Biochemist: The target is an HPr-rel-A system PqqD family peptide chaperone from Oxalobacteraceae.

Its sequence: MKWRAIAGGSSMRNWGDEYVVYNPLSGDSHLLGLAGGQILLKLQQAPLDSKALMEQLATDWQFDSEQDAIAQIDALLTDLGALALIERA

The starting nanobody: EVQLVESGGGLVQPGGSLRLSCAASGRISSSGAVAWYRQAPGKGRELVAGISGSGSKFYADSVKGRFTISRDNAKNTLYLQMNSLRPEDTAVYYCVAAREDTDRLPWDLLLSDLYWGQGTLVTVSS

In silico complex, binder last:
């Protein structure tokens, strides 16, 4: 199942691995970690599913289990959707 | 209601080793994610290594093979064994823990949902 960023996107800035995200539709600001921030940036470029996201993130990070990483990315996508930062594509 | 206190930092020569500890003074769920962040002077905090609530570990590529994260739930303590230290590892190291039980990998936590320690300075220099 693919996800995409909300229409018009969110404003994002980072300092190290901490991301500040402003949602112009809701007026909310969010402080995201490394994965949430990088996932949101990637979804602003193209809709992706959790496997594609995991493969792109694995270039910079090492995981014990690829299957666990994909499952954790799915959970994070659900959370980002609940924050109205992304939607089903 | 949870305080995290790091220890074990100090001055060490390149190639040396240090072991960082993080003691918790309140209830931290054994199923909660934990991690180490570091902040070098003039830079933002970066995630170094973490343990998910399910026990899966991950590491930044820059420390893979040199650092080992572990936790002892009976002692409410998180550790970072740092070997083959390099000058670029110089930073204040922070322990973090999830406020709630989660199976999430530490790199995907919303930062507002973390307890943070005060930090311990590691300096790698000749």
């Amino acid at each position: 199942m693919k996800w995409r960023a909300i229409a018009g996107g969110s404003s994002m800035r980072n300092w190290g691995d901490e991301y500040v995200v402003y949602n112009p539709l809701s007026g909310d600001s969010h402080l995201l970690g490394l994965a949430g921030g990088q996932i949101l940036l990637k979804l602003q470029q193209a809709p992706l599913d959790s496997k594609a996201l995991m493969e792109q993130l694995a270039t910079d990070w090492q995981f014990d289990s690829e299957q666990d990483a994909i499952a954790q990315i799915d959970a994070l996508l659900t959370d980002l959707g609940a924050l109205a930062l992304i939607e089903r594509a | 209601e949870v305080q995290l206190v790091e220890s074990g930092g100090g001055l060490v020569q390149p190639g040396g080793s240090l072991r960082l500890s993080c003691a918790a003074s309140g209830r931290i769920s054994s199923s909660g994610a934990v991690a180490w962040y570091r902040q070098a002077p003039g830079k933002g905090r970066e995630l170094v290594a973490g343990i998910s609530g399910s026990g899966s570990k991950f590491y930044a590529d820059s420390v893979k093979g040199r650092f080992t994260i572990s936790r002892d739930n009976a002692k409410n303590t998180l550790y970072l064994q740092m070997n083959s230290l390099r000058p670029e590892d110089t930073a204040v190291y922070y322990c973090v823990a999830a406020r709630e039980d989660t199976d999430r990998l530490p790199w995907d936590l919303l930062l507002s949902d973390l307890y943070w320690g005060q930090g311990t300075l590691v300096t790698v220099s000749s």

Every structure and binding outcome here is a computational prediction, and none comes from an assay.

Numbering sequentially along each chain, consider binder tryptophan 107 to isoleucine, in the CDR3 loop. The tryptophan rests against target Leu34, Ala35 and Phe63. Does this raise, lower or preserve binding?

Structural biologist: It lowers predicted binding, so the starting nanobody remains the working design. No reliable bound arrangement emerges; isoleucine may be too small to cover that hydrophobic patch.

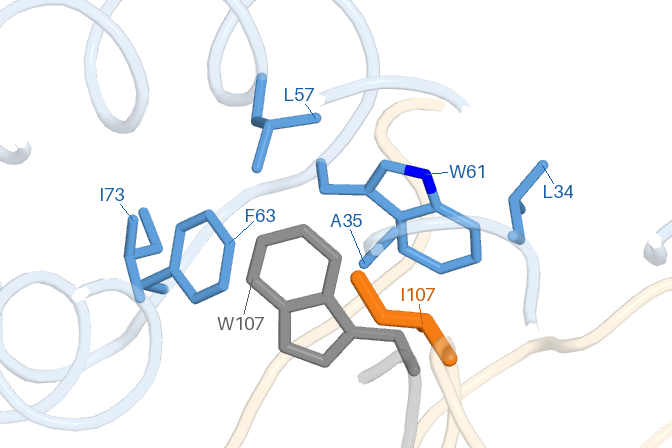
Tryptophan 107 to isoleucine near target Leu34, Ala35 and Phe63, with the old side chain gray, the new orange and target residues blue. The close-ups each come from a single predicted structure, whose polar contacts are dashed; the text counts only contacts that most of the models share.

Biochemist: In CDR3, Arg104 touches target Ala75 and forms a salt bridge with Asp79. Will the target be bound less tightly after arginine 104 to glutamate?

Structural biologist: Yes, far less tightly, by prediction. The variant's placement is uncertain, but glutamate would replace attraction to target Asp79 with repulsion.

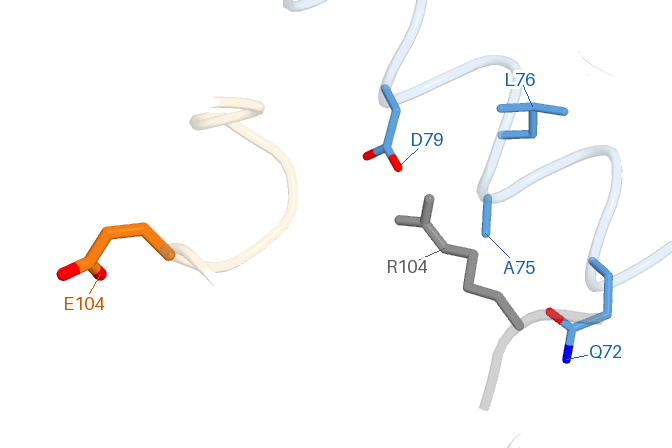
Arginine 104 to glutamate, overlaid on the earlier pose near target Ala75 and Asp79.

Biochemist: Evaluate arginine 104 to isoleucine with leucine 110 to glutamine. These replace that salt-bridging arginine and a CDR3 leucine grazing target Leu31.

Structural biologist: Predicted affinity decreases sharply, with no dependable pose. Losing the salt bridge is a plausible cause, though the two mutations cannot be separated.

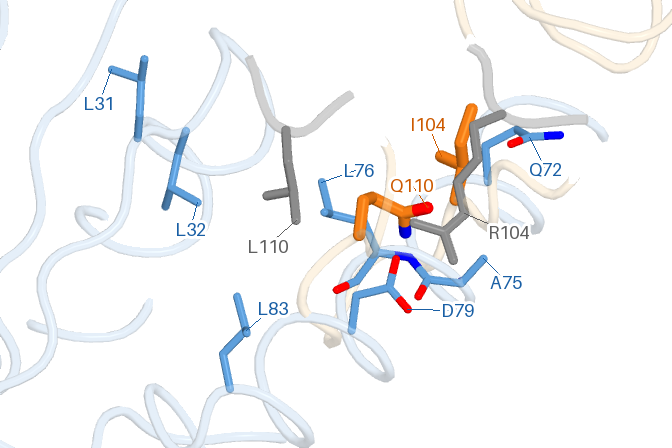
Arginine 104 to isoleucine and leucine 110 to glutamine, overlaid near target Leu31 and Asp79.

Biochemist: In CDR3, Asp108 only brushes target Leu76, while Leu111 lies against target Glu18, Leu31, Leu32 and Gly33. Is aspartate 108 to phenylalanine with leucine 111 to isoleucine worth pursuing?

Structural biologist: Yes, it is predicted to bind better, and both mutations enter the working design. Phe108 nestles among target Ala35, Trp61, Phe63, Gln72, Ile73 and Leu76, while Ile111 keeps the leucine's partners. The binder shifts, and its Ser54 and Ser56 now hydrogen-bond to target Asp64. Replacing a charge with a ring in a largely hydrophobic pocket probably helps, although this step isolates neither mutation.

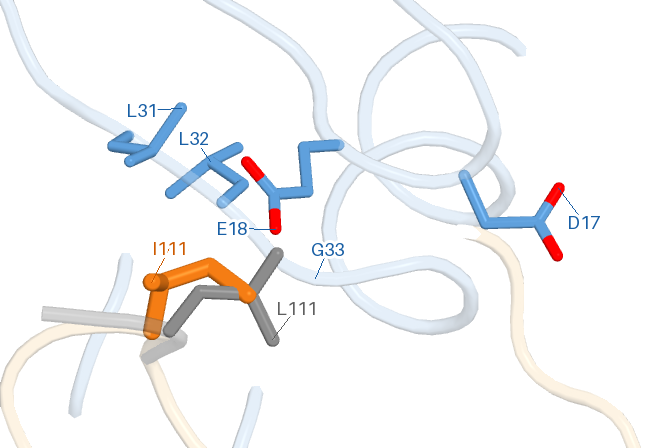
Leucine 111 to isoleucine beside target Glu18, Leu31, Leu32 and Gly33.

Biochemist: Binder Arg104 still meets target Ala75 and Asp79. Does arginine 104 to threonine make a better binder?

Structural biologist: No, a much worse one in the prediction. Thr104 just skims target Gln72. It seems to lack both the reach and the charge to engage target Asp79.

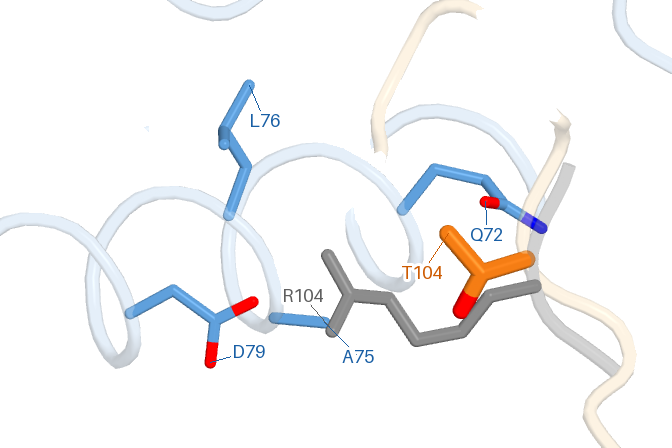
Arginine 104 to threonine near target Gln72, Ala75 and Asp79.

Biochemist: In CDR2, Ser52 lightly contacts target Asp64. Would you expect serine 52 to tyrosine to destabilise the complex?

Structural biologist: Yes, the modelled complex is less stable. Tyr52 hydrogen-bonds to the backbone of target Ser65 and leans on Asp68 and Gln72. However, the pose shifts and binder Ser56 trades target Asp64 for Asp68, so accommodating the ring may cost more than it gains.

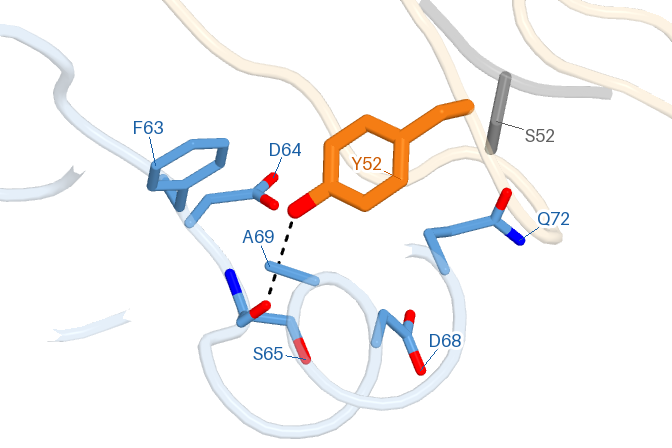
Serine 52 to tyrosine, superimposed near target Asp64, Ser65, Asp68 and Gln72.

Biochemist: Consider leucine 110 to serine. In the working design, this leucine lies against target Asp79 and Leu83. What happens to binding?

Structural biologist: Predicted binding falls steeply, and the variant cannot be placed reliably. A small polar serine presumably cannot replace the hydrophobic contact with target Leu83.

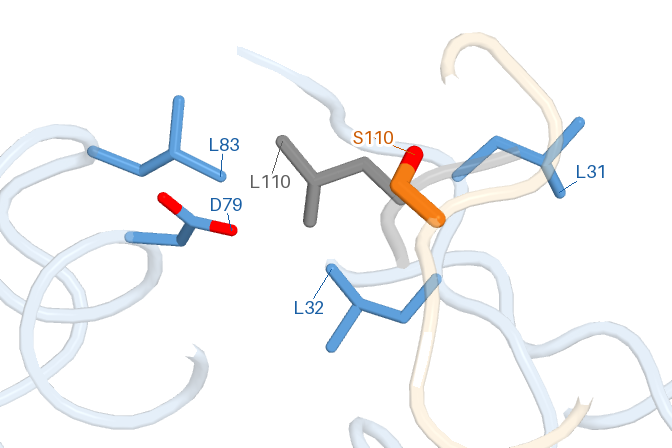
Leucine 110 to serine, overlaid on the earlier pose near target Asp79 and Leu83.

Biochemist: Binder Ile111 covers target Glu18, Leu31, Leu32 and Gly33. Is binding looser after isoleucine 111 to serine?

Structural biologist: Yes, it is predicted to be much looser. Ser111 hydrogen-bonds to target Glu18, but that apparently cannot repay the lost packing against the target's strand leucines.

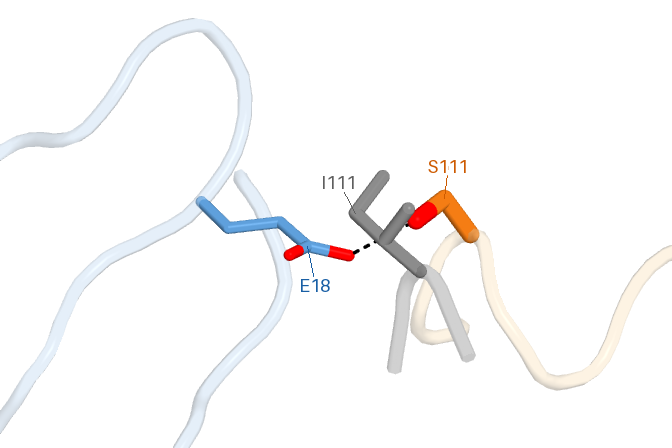
Isoleucine 111 to serine, superimposed beside target Glu18.

Biochemist: Evaluate phenylalanine 108 to isoleucine with leucine 109 to tryptophan. Binder Phe108 fills the hydrophobic pocket, while its neighbour Leu109 hardly reaches target Gly33.

Structural biologist: Computed affinity drops greatly, and no trustworthy pose emerges. Losing the pocket's ring, adding bulk next door, or both could be responsible.

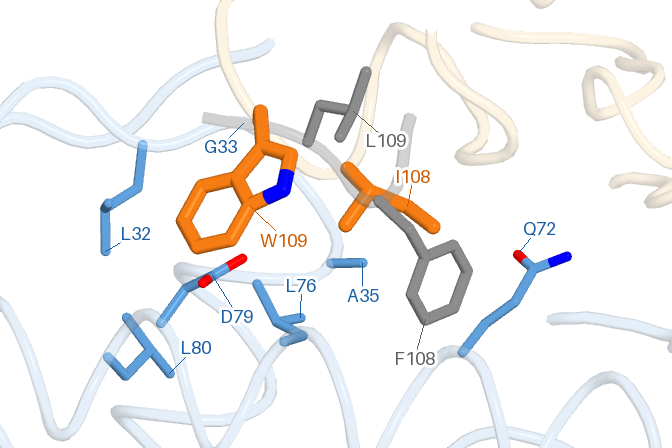
Phenylalanine 108 to isoleucine and leucine 109 to tryptophan near target Gly33, Ala35 and Leu76.

Biochemist: Is phenylalanine 108 to isoleucine alone, in that same pocket, worth pursuing?

Structural biologist: No, predicted binding is far worse. Of the ring's target partners, Ile108 keeps only Leu76, and the binder shifts. Hydrophobicity alone seems insufficient without phenylalanine's size and flat shape.

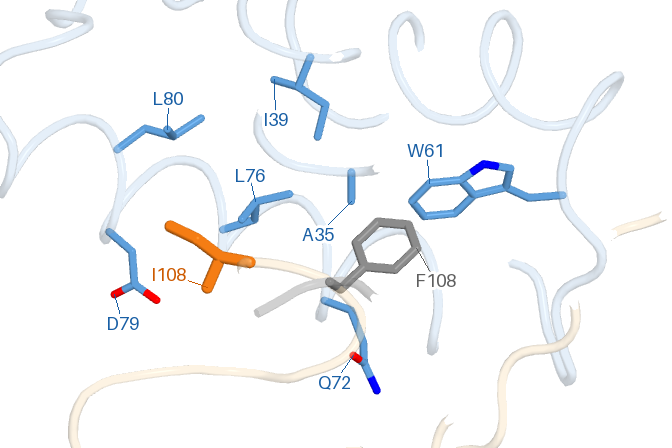
Phenylalanine 108 to isoleucine near target Ala35, Trp61 and Leu76.

Biochemist: Binder Phe108 reaches target Trp61, Phe63 and Ile73, among others. Does phenylalanine 108 to tyrosine improve the binder?

Structural biologist: No, it is predicted to be far worse. Without a reliable pose I can only infer that the pocket lacks room, or a hydrogen-bond partner, for the added hydroxyl.

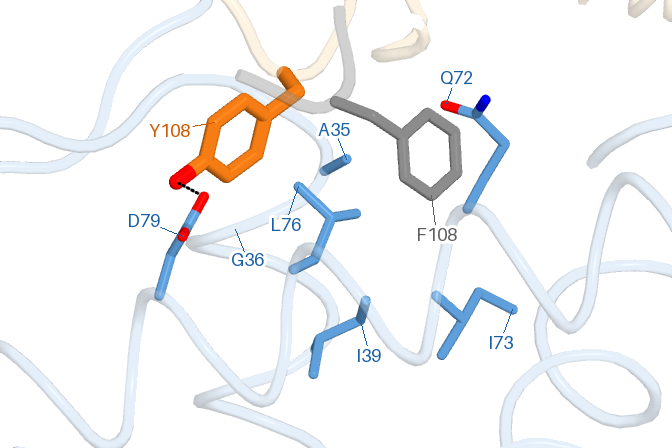
Phenylalanine 108 to tyrosine near target Ala35, Ile73 and Leu76.

Biochemist: Back at the binder leucine touching target Asp79 and Leu83, would leucine 110 to proline destabilise the complex?

Structural biologist: Yes, severely, in the model. Pro110 contacts target Leu31 instead, the pose moves, and framework Arg45 loses its hold on target Asp17 and Glu18. Proline's constrained backbone may reshape CDR3, besides removing leucine's packing.

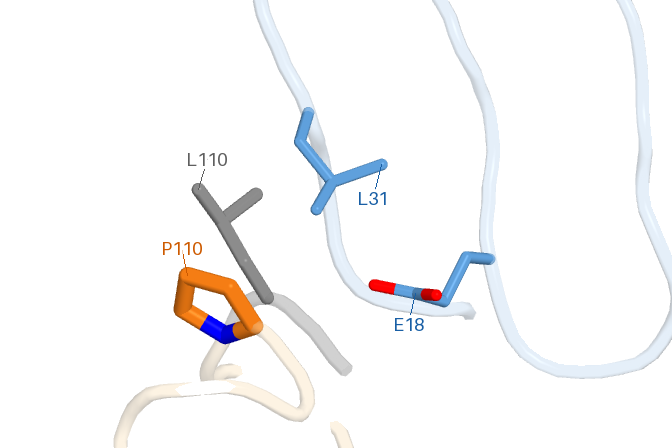
Leucine 110 to proline, superimposed near target Glu18 and Leu31.

Biochemist: Consider leucine 105 to asparagine. This CDR3 leucine meets target Gln72 through packing and a backbone hydrogen bond. Does binding rise, fall or hold?

Structural biologist: It is predicted to fall a long way. Asn105 keeps both interactions, so the local contacts don't explain it. Elsewhere, binder Leu47 and Phe58 lose contact with target Trp61, which may contribute.

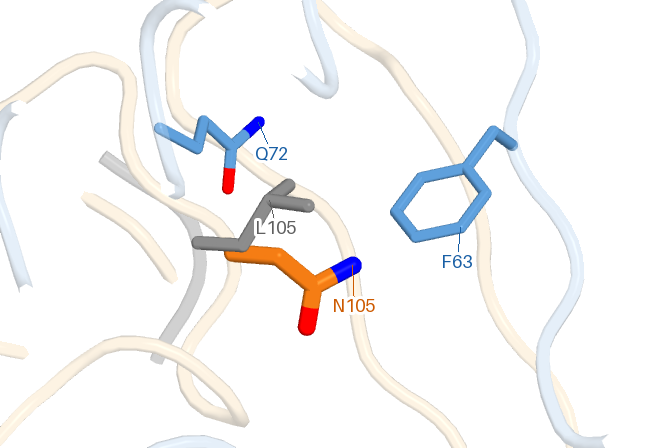
Leucine 105 to asparagine beside target Phe63 and Gln72.

Biochemist: In CDR2, Ser54 hydrogen-bonds to target Asp64, while binder Leu105 sits on target Gln72. Is the target held less tightly after serine 54 to lysine with leucine 105 to serine?

Structural biologist: Yes, less tightly, as modelled. Lys54 forms a salt bridge with target Asp68, and Ser105 keeps the backbone bond to target Gln72 while adding another hydrogen bond. Leucine's packing disappears, as does binder Asp103's backbone bond to that glutamine. Those losses may outweigh the gains, but neither mutation can be singled out.

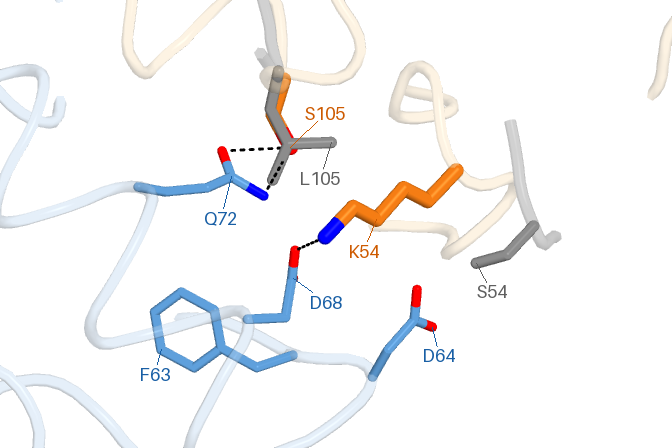
Serine 54 to lysine and leucine 105 to serine near target Asp64, Asp68 and Gln72.

Biochemist: Evaluate serine 52 to glycine with tryptophan 107 to tyrosine. The serine grazes target Asp64, and the tryptophan now rests on target Trp61.

Structural biologist: Expected affinity decreases. Gly52 makes no lasting contact, while Tyr107 touches target Leu34, Ala35 and Trp61 and bonds backbone to backbone with Ala35. Binder Ser54 loses its bond to target Asp64, perhaps because glycine loosens CDR2, though either mutation could be responsible.

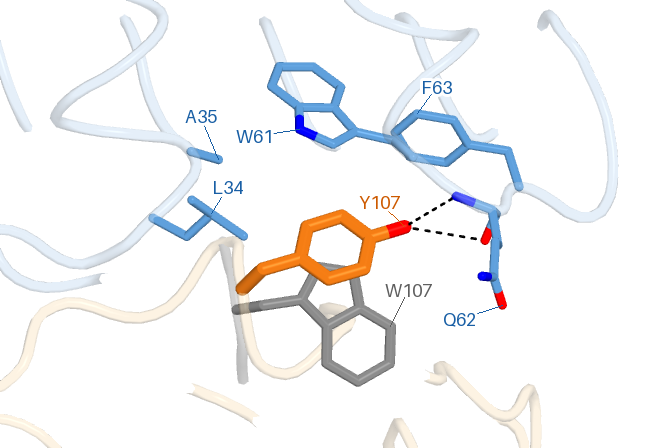
Tryptophan 107 to tyrosine near target Leu34, Ala35 and Trp61.

Biochemist: Is isoleucine 111 to tryptophan worth pursuing, where the binder meets target Glu18, Leu31, Leu32 and Gly33?

Structural biologist: Yes, predicted binding improves, and this becomes the working design. Trp111 spreads over target Asp17, Glu18, Leu31 and Leu32, and its backbone hydrogen-bonds to that of Leu31. The broad ring probably covers this strand surface better, adding a hydrogen bond while retaining the packing that serine gives up.

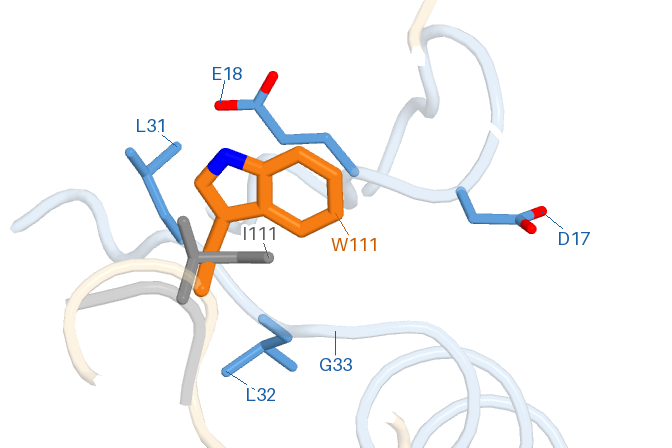
Isoleucine 111 to tryptophan beside target Asp17, Glu18, Leu31 and Leu32.

Biochemist: Binder Phe108 still occupies its pocket, and binder Ser112 just brushes target Leu31. Does phenylalanine 108 to aspartate with serine 112 to glycine make a better binder?

Structural biologist: No, a far worse one by prediction, with no dependable placement. Returning a charge to the pocket is the likely problem, given the other substitutions there, although glycine may contribute.

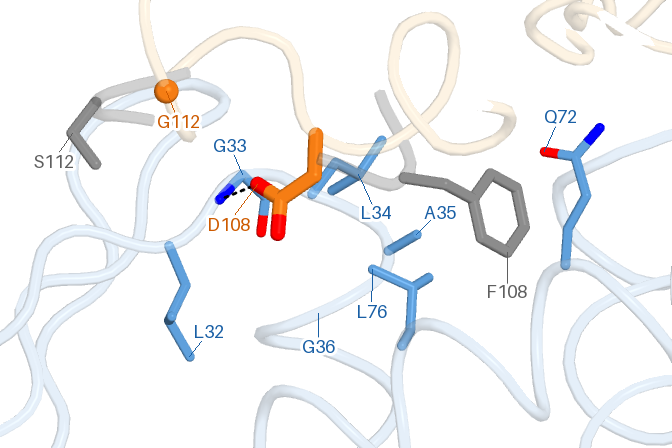
Phenylalanine 108 to aspartate and serine 112 to glycine near target Leu32, Ala35 and Leu76.

Biochemist: In CDR2, Ser56 hydrogen-bonds to target Asp64. Would you expect serine 56 to histidine to destabilise the complex?

Structural biologist: Yes, the predicted destabilisation is large. His56 touches target Asp64 but loses the hydrogen bond. A small hydroxyl probably suits that carboxylate's position better than a bulky ring does.

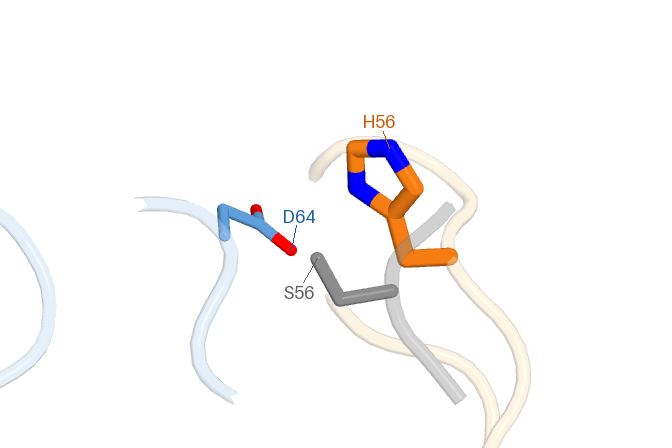
Serine 56 to histidine beside target Asp64.

Biochemist: Consider leucine 109 to isoleucine with serine 112 to histidine. These CDR3 residues only skim target Gly33 and Leu31, respectively. Is binding raised, lowered or preserved?

Structural biologist: Greatly lowered, in the prediction. Neither new residue contacts the target consistently, so the contacts leave the size of the loss unexplained. An effect on loop shape is possible.

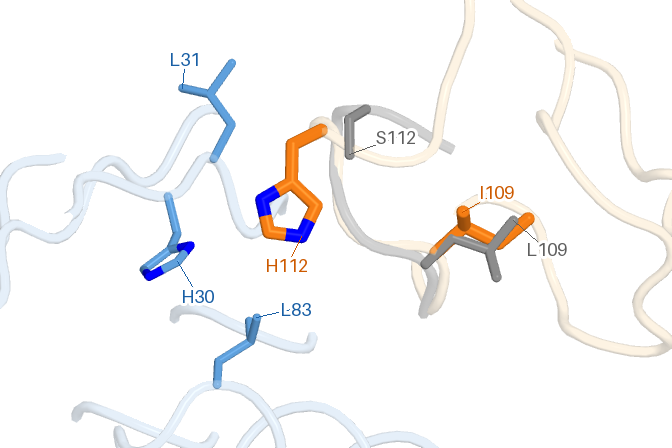
Leucine 109 to isoleucine and serine 112 to histidine near target His30, Leu31 and Leu83.

Biochemist: Which design comes out best overall?

Structural biologist: The one carrying aspartate 108 to phenylalanine and leucine 111 to tryptophan, the latter by way of isoleucine. It is predicted to bind far better than the start, with a confidently modelled interface.

Its sequence: EVQLVESGGGLVQPGGSLRLSCAASGRISSSGAVAWYRQAPGKGRELVAGISGSGSKFYADSVKGRFTISRDNAKNTLYLQMNSLRPEDTAVYYCVAAREDTDRLPWFLLWSDLYWGQGTLVTVSS

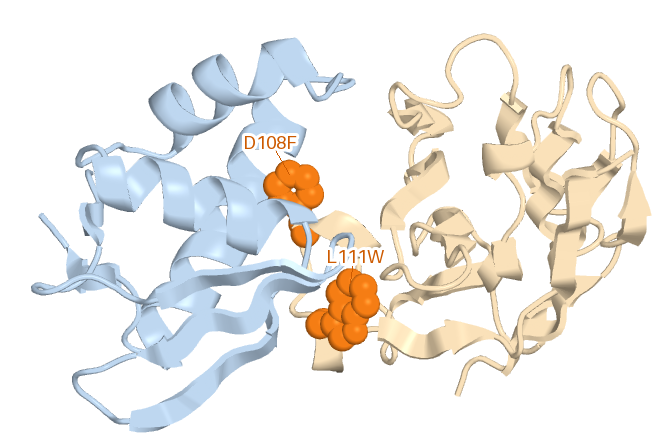
The whole final complex, with the target pale blue, the binder pale orange and side chains that differ from the start as orange spheres.

Biochemist: So what does this target want from a binder?

Structural biologist: The predictions favor an interface led by CDR3. They favor phenylalanine at binder position 108, in the pocket around target Trp61, Phe63 and Ile73, and tryptophan at 111, over target Leu31 and Leu32. Position 104 suits a long, positive arginine reaching target Asp79. Leucines suit 105 and 110, against target Gln72 and Leu83, and tryptophan is best retained at 107. Outside CDR3, the small hydroxyl of binder Ser56 engages target Asp64, while framework Arg45 and Leu47 hold target Asp17 through their backbones.

The predictions disfavor removing the positive charge at 104, putting a polar group or a smaller branched chain at 108, proline at 110, and bulky rings at 52 or 56. They also counsel care at 109 and 112, despite their sparse contacts, and against trading CDR3's hydrophobic packing for small polar side chains, even ones that make new hydrogen bonds.